# Nanobody variants against Paenibacillus ketopantoate hydroxymethyltransferase

A phenylalanine on a helix of ketopantoate hydroxymethyltransferase from Paenibacillus formed the landmark of this site, with side chains from two nanobody loops gathered around it. All structures, and all verdicts on whether a replacement helped, hurt or made no difference, were computed rather than measured.

Target sequence: MIPTTYLSELASFTNNRIAKVVVNESYAISSFSIKQVTAGTVEMEYVIPYGSVTEVTLIELKSQDDAVISSNAVYVPITSDTIIKQTIGIKGV

Starting nanobody: EVQLVESGGGLVQPGGSLRLSCAASGFTSSIDIMGWFRQAPGQEREFVALIVIRGGETDYEDSAKGRFTISRDNAKNTVYLQMNSLKPEDTGVYFCAAFVYNSLEGTLDGYWGQGTQVTVSS

The predicted pose of the binder on its target:
């Protein structure tokens, strides 16, 4: 059981580990519009620029040493600058 | 199936040292983060130290910095907490934790051991 007060601390640790977004294993985004912890959840917002990829099929959140923190298969055609909102939750027993 | 087994606790005088061990078994995927939490009587369980298994990055709560060292033996799927310059306020049950990223659900899933008692008293 994770204590309530530590859910925010684990989320903060996870937030600090996330350094970049890698799209389609090829295009990297290191700037986030939002990257924060709310109620034990890591919340992120970033922009996939028009012209970077034609469509997004894989989104990975990675640490600075390229460890995969999150990997999501998706399908998002990029017809303009596209805002992505994403969360990571902490799940304990 | 999944087990985290702590050992190395005990009674020690202020200024003494202890080395805690946590052996992980039964995990079907790689563990992403391991660490130690402690709970003193009548208090909430609090963060002590974490280590990122792949990269070796560590984090410590403020009072542990400079006194405690978390480390990992990759071959044995085991983490250690070397505790030096122990103080009475370090007294508590020390729990090992493992966190596994679940990429399909977008969560960090936590697993806990049963704990090992550390008592610092003169």
């Amino acid at each position: 059981m994770i204590p309530t007060t530590y859910l925010s601390e684990l989320a903060s640790f996870t937030n600090n580990r996330i350094a970049k977004v890698v799209v389609n294993e090829s295009y990297a985004i290191s700037s986030f519009s939002i990257k924060q912890v709310t109620a034990g959840t890591v919340e992120m917002e970033y922009v996939i620029p028009y012209g970077s990829v034609t469509e997004v099929t894989l989104i990975e959140l990675k640490s600075q040493d390229d460890a995969v923190i999150s990997s999501n298969a998706v399908y998002v055609p990029i017809t303009s600058d596209t805002i992505i909102k994403q969360t990571i939750g902490i799940k304990g027993v | 199936e999944v087990q985290l087994v702590e050992s190395g606790g005990g009674l020690v005088q202020p200024g003494g040292s202890l080395r805690l061990s946590c052996a992980a078994s039964g995990f079907t995927s790689s563990i992403d983060i391991m660490g130690w939490f402690r709970q003193a009587p009548g208090q909430e369980r609090e963060f002590v130290a974490l280590i990122v298994i792949r990269g070796g990055e560590t984090d410590y709560e403020d009072s542990a910095k400079g006194r405690f060292t978390i480390s990992r033996d990759n071959a044995k799927n085991t983490v250690y907490l070397q505790m030096n310059s122990l103080k009475p306020e370090d007294t508590g049950v020390y729990f090992c934790a493992a966190f596994v990223y679940n990429s399909l659900e977008g969560t960090l899933d936590g697993y806990w051991g049963q704990g090992t008692q550390v008592t610092v008293s003169s």

Numbering runs sequentially along each chain and follows no antibody scheme. At the start, binder I33, L50, V52 and D59 surrounded that phenylalanine, target F13. Binder F37 and F99 met target Y6 and L10, respectively, while CDR3 paired its backbone with the target strand at G89 and K91.

## Trial 1: G106Y

The CDR3 replacement G106Y ranked worse than the start. Glycine had shared a backbone hydrogen bond with target G89, whereas the tyrosine variant could not be placed reliably. The ring may have been too bulky beside the paired strands.

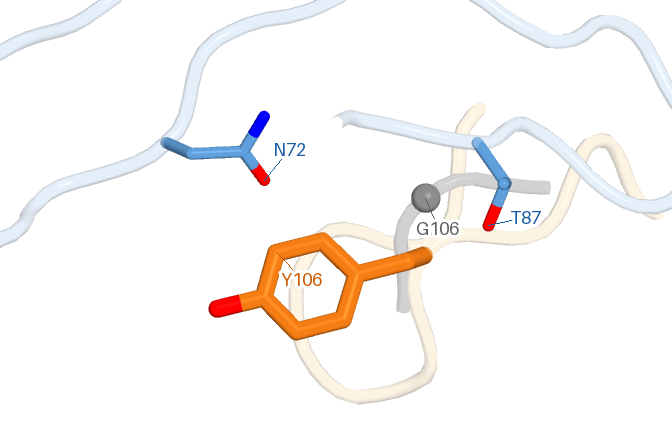
Binder G106Y near target N72 and T87, with the old side chain gray, the new one orange and target residues blue. Only one of the repeated predictions is pictured each time, with dashes for its possible hydrogen bonds; only those that persist from model to model count as bonds in the text.

## Trial 2: E57H+L108V

With E57H+L108V, predicted binding was reduced. Binder E57 in CDR2 had no consistent contact, but L108 in CDR3 had rested against target I90 and bonded to the backbone of G89 and K91. No dependable pose emerged. Valine's shorter reach was a plausible cause, although neither replacement was tested alone.

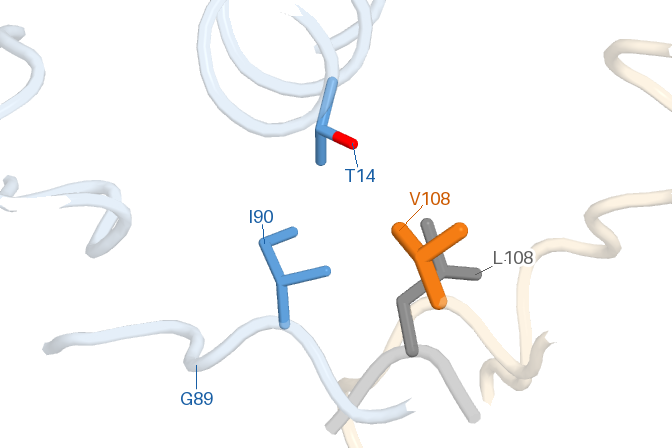
Binder L108V with target T14, G89 and I90.

## Trial 3: G110D

G110D made the nanobody less likely to bind, by the model. This CDR3 glycine had hydrogen-bonded to the backbone of target K91, and with aspartate the complex became uncertain. Having a lysine nearby was apparently not enough to make an acid favorable.

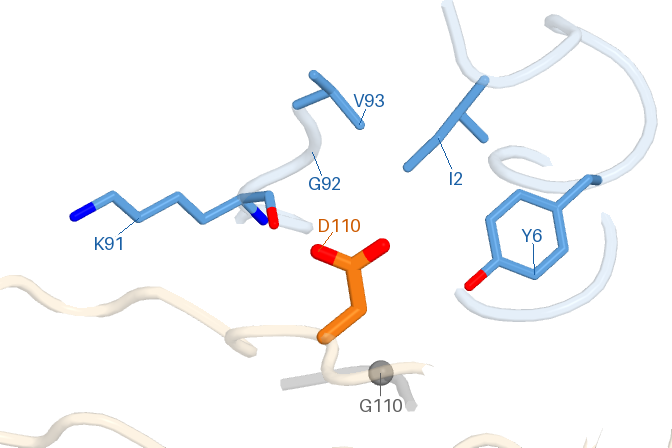
Binder G110D among target I2, Y6, K91, G92 and V93.

## Trial 4: L108D

The modelled interaction got weaker with L108D. Leucine had offered target I90 a nonpolar partner, and the variant had no convincing placement. Burying a carboxylate there would probably cost hydration without supplying comparable packing.

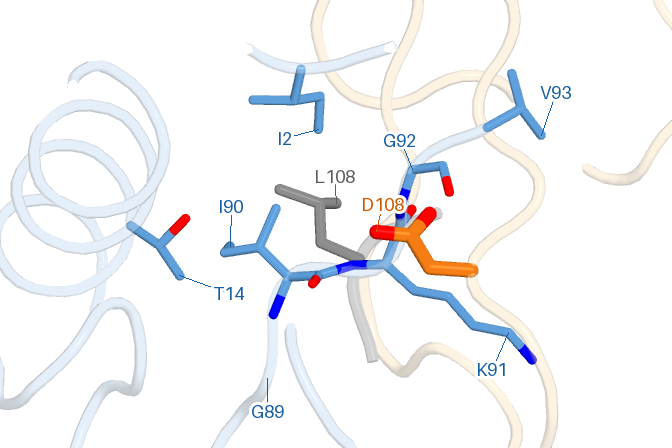
Binder L108D laid onto the earlier design's pose, near target T14, G89, I90 and K91.

## Trial 5: V52T

V52T left predicted binding essentially unchanged, and the start remained the working design. In CDR2, valine had leaned on target F13 and R17, while the similarly sized but more polar threonine only grazed R17. This suggested that valine's packing contributed little.

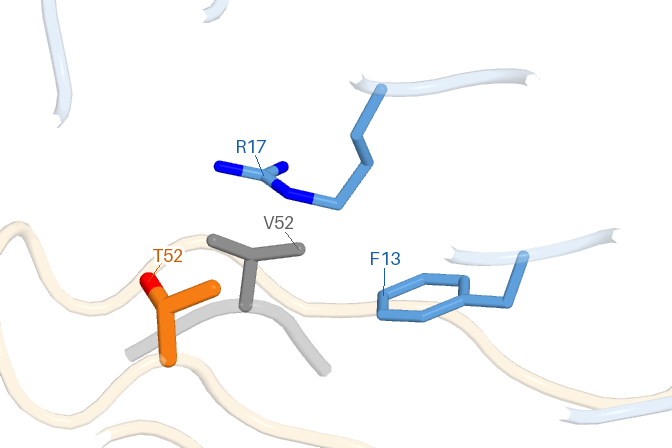
Binder V52T beside target F13 and R17.

## Trial 6: G106N

G106N ranked better and entered the working design. Asparagine kept the backbone bond to target G89 and added hydrogen bonds to S70 and N72. A compact amide seemed to suit these polar strand residues in a way that tyrosine had not.

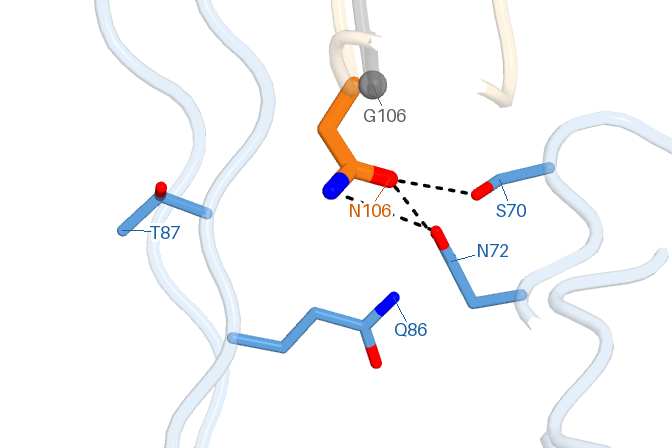
Binder G106N with target S70, N72, Q86 and T87.

## Trial 7: D32E+Y101F

D32E+Y101F was inferior by the score to the working design. Binder D32 in CDR1 had brushed target R17, while Y101 in CDR3 had hydrogen-bonded to T14 and packed against T14 and I69. The pair lengthened the acid and removed the ring's hydroxyl, but without a trustworthy pose the contacts could not show which change mattered.

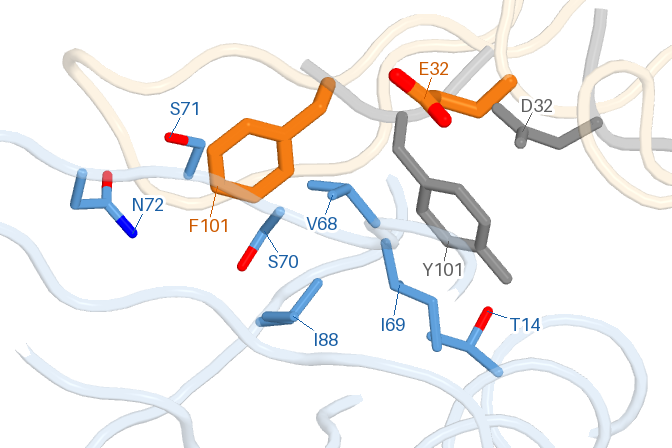
Binder D32E+Y101F near target T14, I69, S70 and I88.

## Trial 8: Y111F

Y111F ranked about level with the working design and was not kept. Either ring at this CDR3 position lay against target V93, suggesting a dispensable hydroxyl. Elsewhere, binder E44 met target P3, binder E57 formed a salt bridge with R17, and target Y6 exchanged binder F47 for W112, all without net benefit.

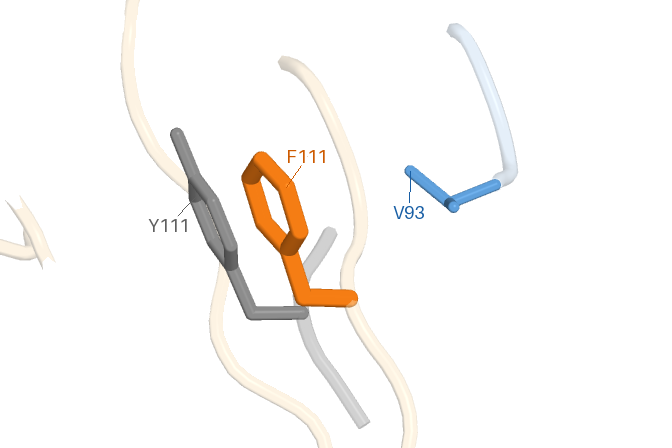
Binder Y111F beside target V93.

## Trial 9: G110N

Predicted binding was sharply reduced by G110N. In the working design, glycine had made backbone hydrogen bonds with target K91 and V93, but the variant lacked a reliable pose. Because asparagine is neutral, charge alone seemed unlikely to explain this position's sensitivity.

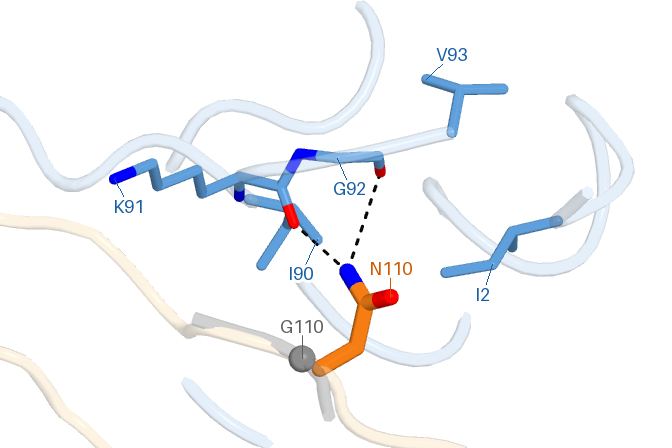
Binder G110N among target I2, I90, K91, G92 and V93.

## Trial 10: T107Y

T107Y ranked far worse. The CDR3 threonine had sat against target G89 and K91, and its replacement left the binding arrangement unresolved. Threonine's branched side chain favors extended strands, so it may have supported the pairing better than a large ring could.

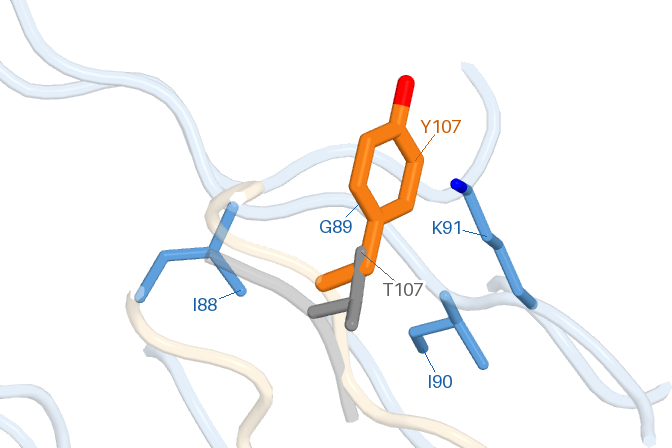
Binder T107Y along target I88, G89, I90 and K91.

## Trial 11: V52A+Y101F

With V52A+Y101F the modelled interaction got much stronger, and both replacements were carried forward. Alanine still contacted target F13 and R17. Binder F101 gave up tyrosine's contacts with target T14 and I69 and settled against S70 and I88. Binder I33 also reached target L10, binder E57 met F13, and binder S103 gained a backbone hydrogen bond to N72, although binder F47 left Y6.

Losing the hydroxyl may have let the ring move toward nonpolar I88. However, Y101F had ranked worse alongside D32E, so its partner mattered, and neither replacement here could take sole credit.

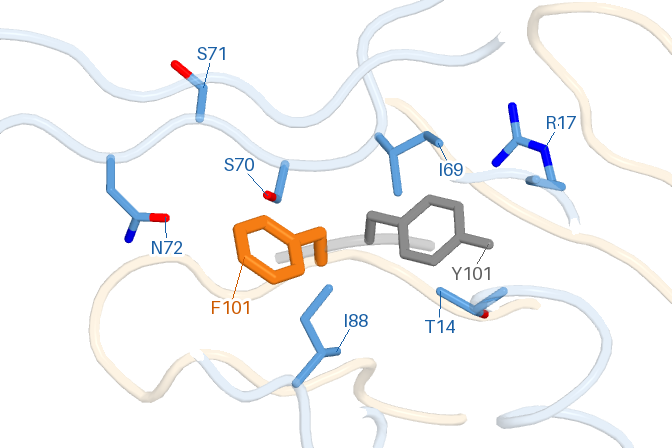
Binder Y101F with target T14, I69, S70, N72 and I88.

## Trial 12: F99Y+Y111D

The CDR3 pair F99Y+Y111D was less likely to bind, by the model. Binder Y99 retained packing against target Y6 and L10 and added a hydrogen bond to Y6, while binder D32 gained a salt bridge with R17. Binder D111, however, scarcely reached target V93. Losing that ring contact may have outweighed the polar gains, though the replacements were not separated.

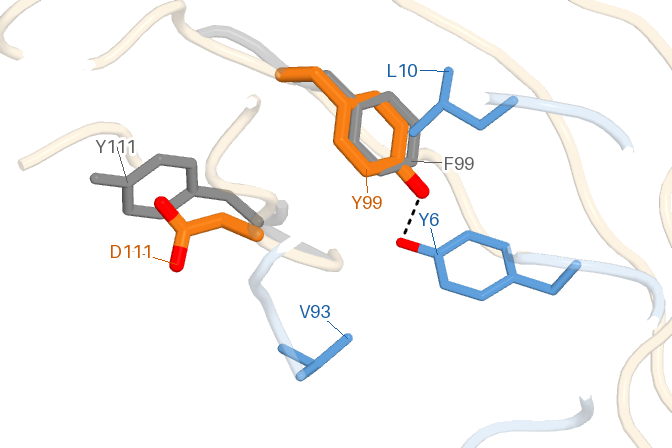
Binder F99Y+Y111D with target Y6, L10 and V93.

## Trial 13: D32S

D32S was comparable by the score, so the working design stayed as it was. Aspartate's glancing contact with target I69 gave way to an equally faint one between serine and R17. A close approach of like charges, binder D59 and target E9, disappeared without evident gain.

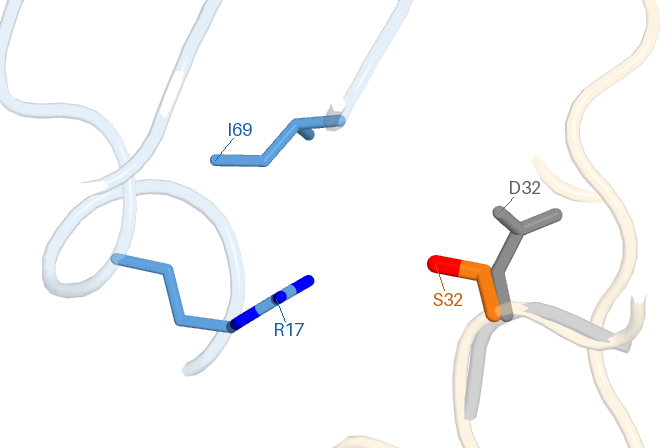
Binder D32S near target R17 and I69.

## Trial 14: T58I+G110F

T58I+G110F reduced predicted binding. Position 58 in CDR2 only skimmed target F13 before and after. Binder F110 kept the backbone bonds to target K91 and V93 and added packing against I90, K91 and G92, while binder D109 reached V93. Yet binder S103 and N106 lost their hydrogen bonds to target N72, and binder F99 lost Y6. Accommodating the ring may have shifted CDR3, although T58I could have contributed.

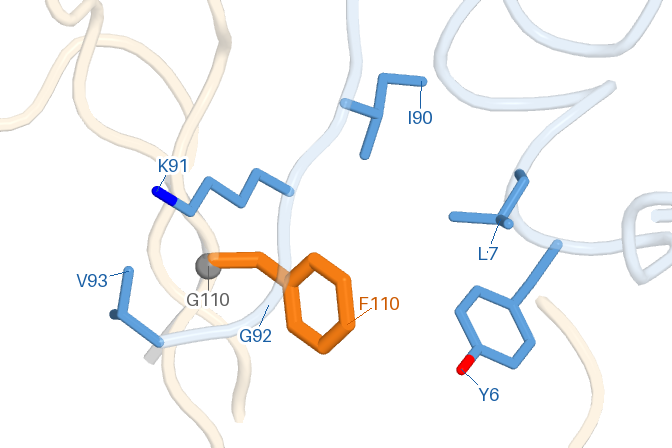
Binder G110F among target Y6, L7, I90, K91, G92 and V93.

## Trial 15: D32N

Predicted binding improved with D32N, which joined the working design. Where aspartate had hardly met target I69, asparagine hydrogen-bonded to its backbone and to R17, although binder D109 lost contact with K91. An amide can both donate and accept hydrogen bonds, which may explain its advantage over an acid, while serine was perhaps too short to span both partners.

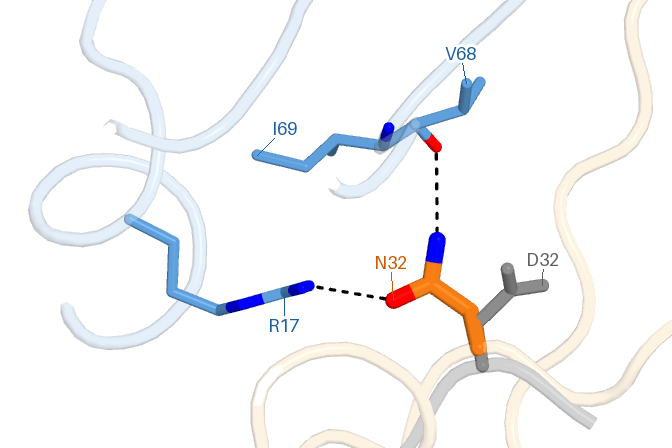
Binder D32N with target R17, V68 and I69.

## Trial 16: A52L+R54Y

The CDR2 pair A52L+R54Y ranked worse and was set aside. Leucine kept contact with target F13 and R17 and reached A67, while position 54 traded a backbone hydrogen bond to R17 for packing against A67. Binder N32, T58 and F101 gained contacts with target V68, R17 and S71, respectively. However, N32 lost its bond to R17, and binder E57 left F13. The pair may have disturbed the arrangement around R17, with neither replacement isolated as the cause.

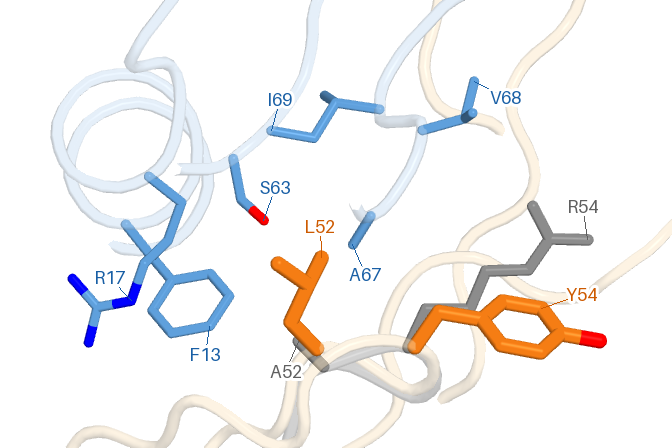
Binder A52L+R54Y near target F13, R17, A67 and V68.

## The resulting design

The best design was that of trial 15, carrying D32N+V52A+Y101F+G106N. It ranked far better than the start, and its interface was predicted with confidence.

Final sequence: EVQLVESGGGLVQPGGSLRLSCAASGFTSSINIMGWFRQAPGQEREFVALIAIRGGETDYEDSAKGRFTISRDNAKNTVYLQMNSLKPEDTGVYFCAAFVFNSLENTLDGYWGQGTQVTVSS

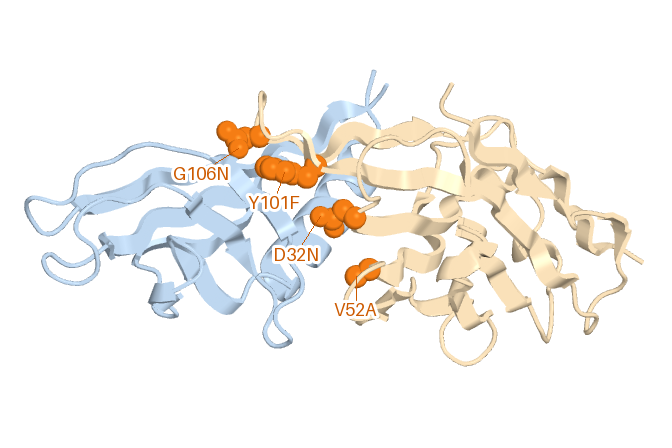
The whole final complex, with the target pale blue, the binder pale orange and side chains that differ from the start as orange spheres.

## What this target wants from a binder

The predictions favored nonpolar cover for the target's helical face: binder I33, L50 and A52 around F13, with F37, F99 and W112 against Y6. They also favored CDR3 backbone pairing with target G89, K91 and V93, supported by binder T107, L108, G110 and an aromatic ring at 111. Binder E105 supplied a salt bridge to K91, though it was never varied.

Asparagine was preferred at binder position 32, linking target R17 and I69, and at 106, facing target N72. Alanine at binder position 52 and phenylalanine at 101 were favored as a pair.

The predictions argued against tyrosine at binder positions 106 or 107, aspartate at 108, and every variant that replaced G110. Extra local contacts did not improve the ranking in variants that lost existing hydrogen bonds to target N72 or R17.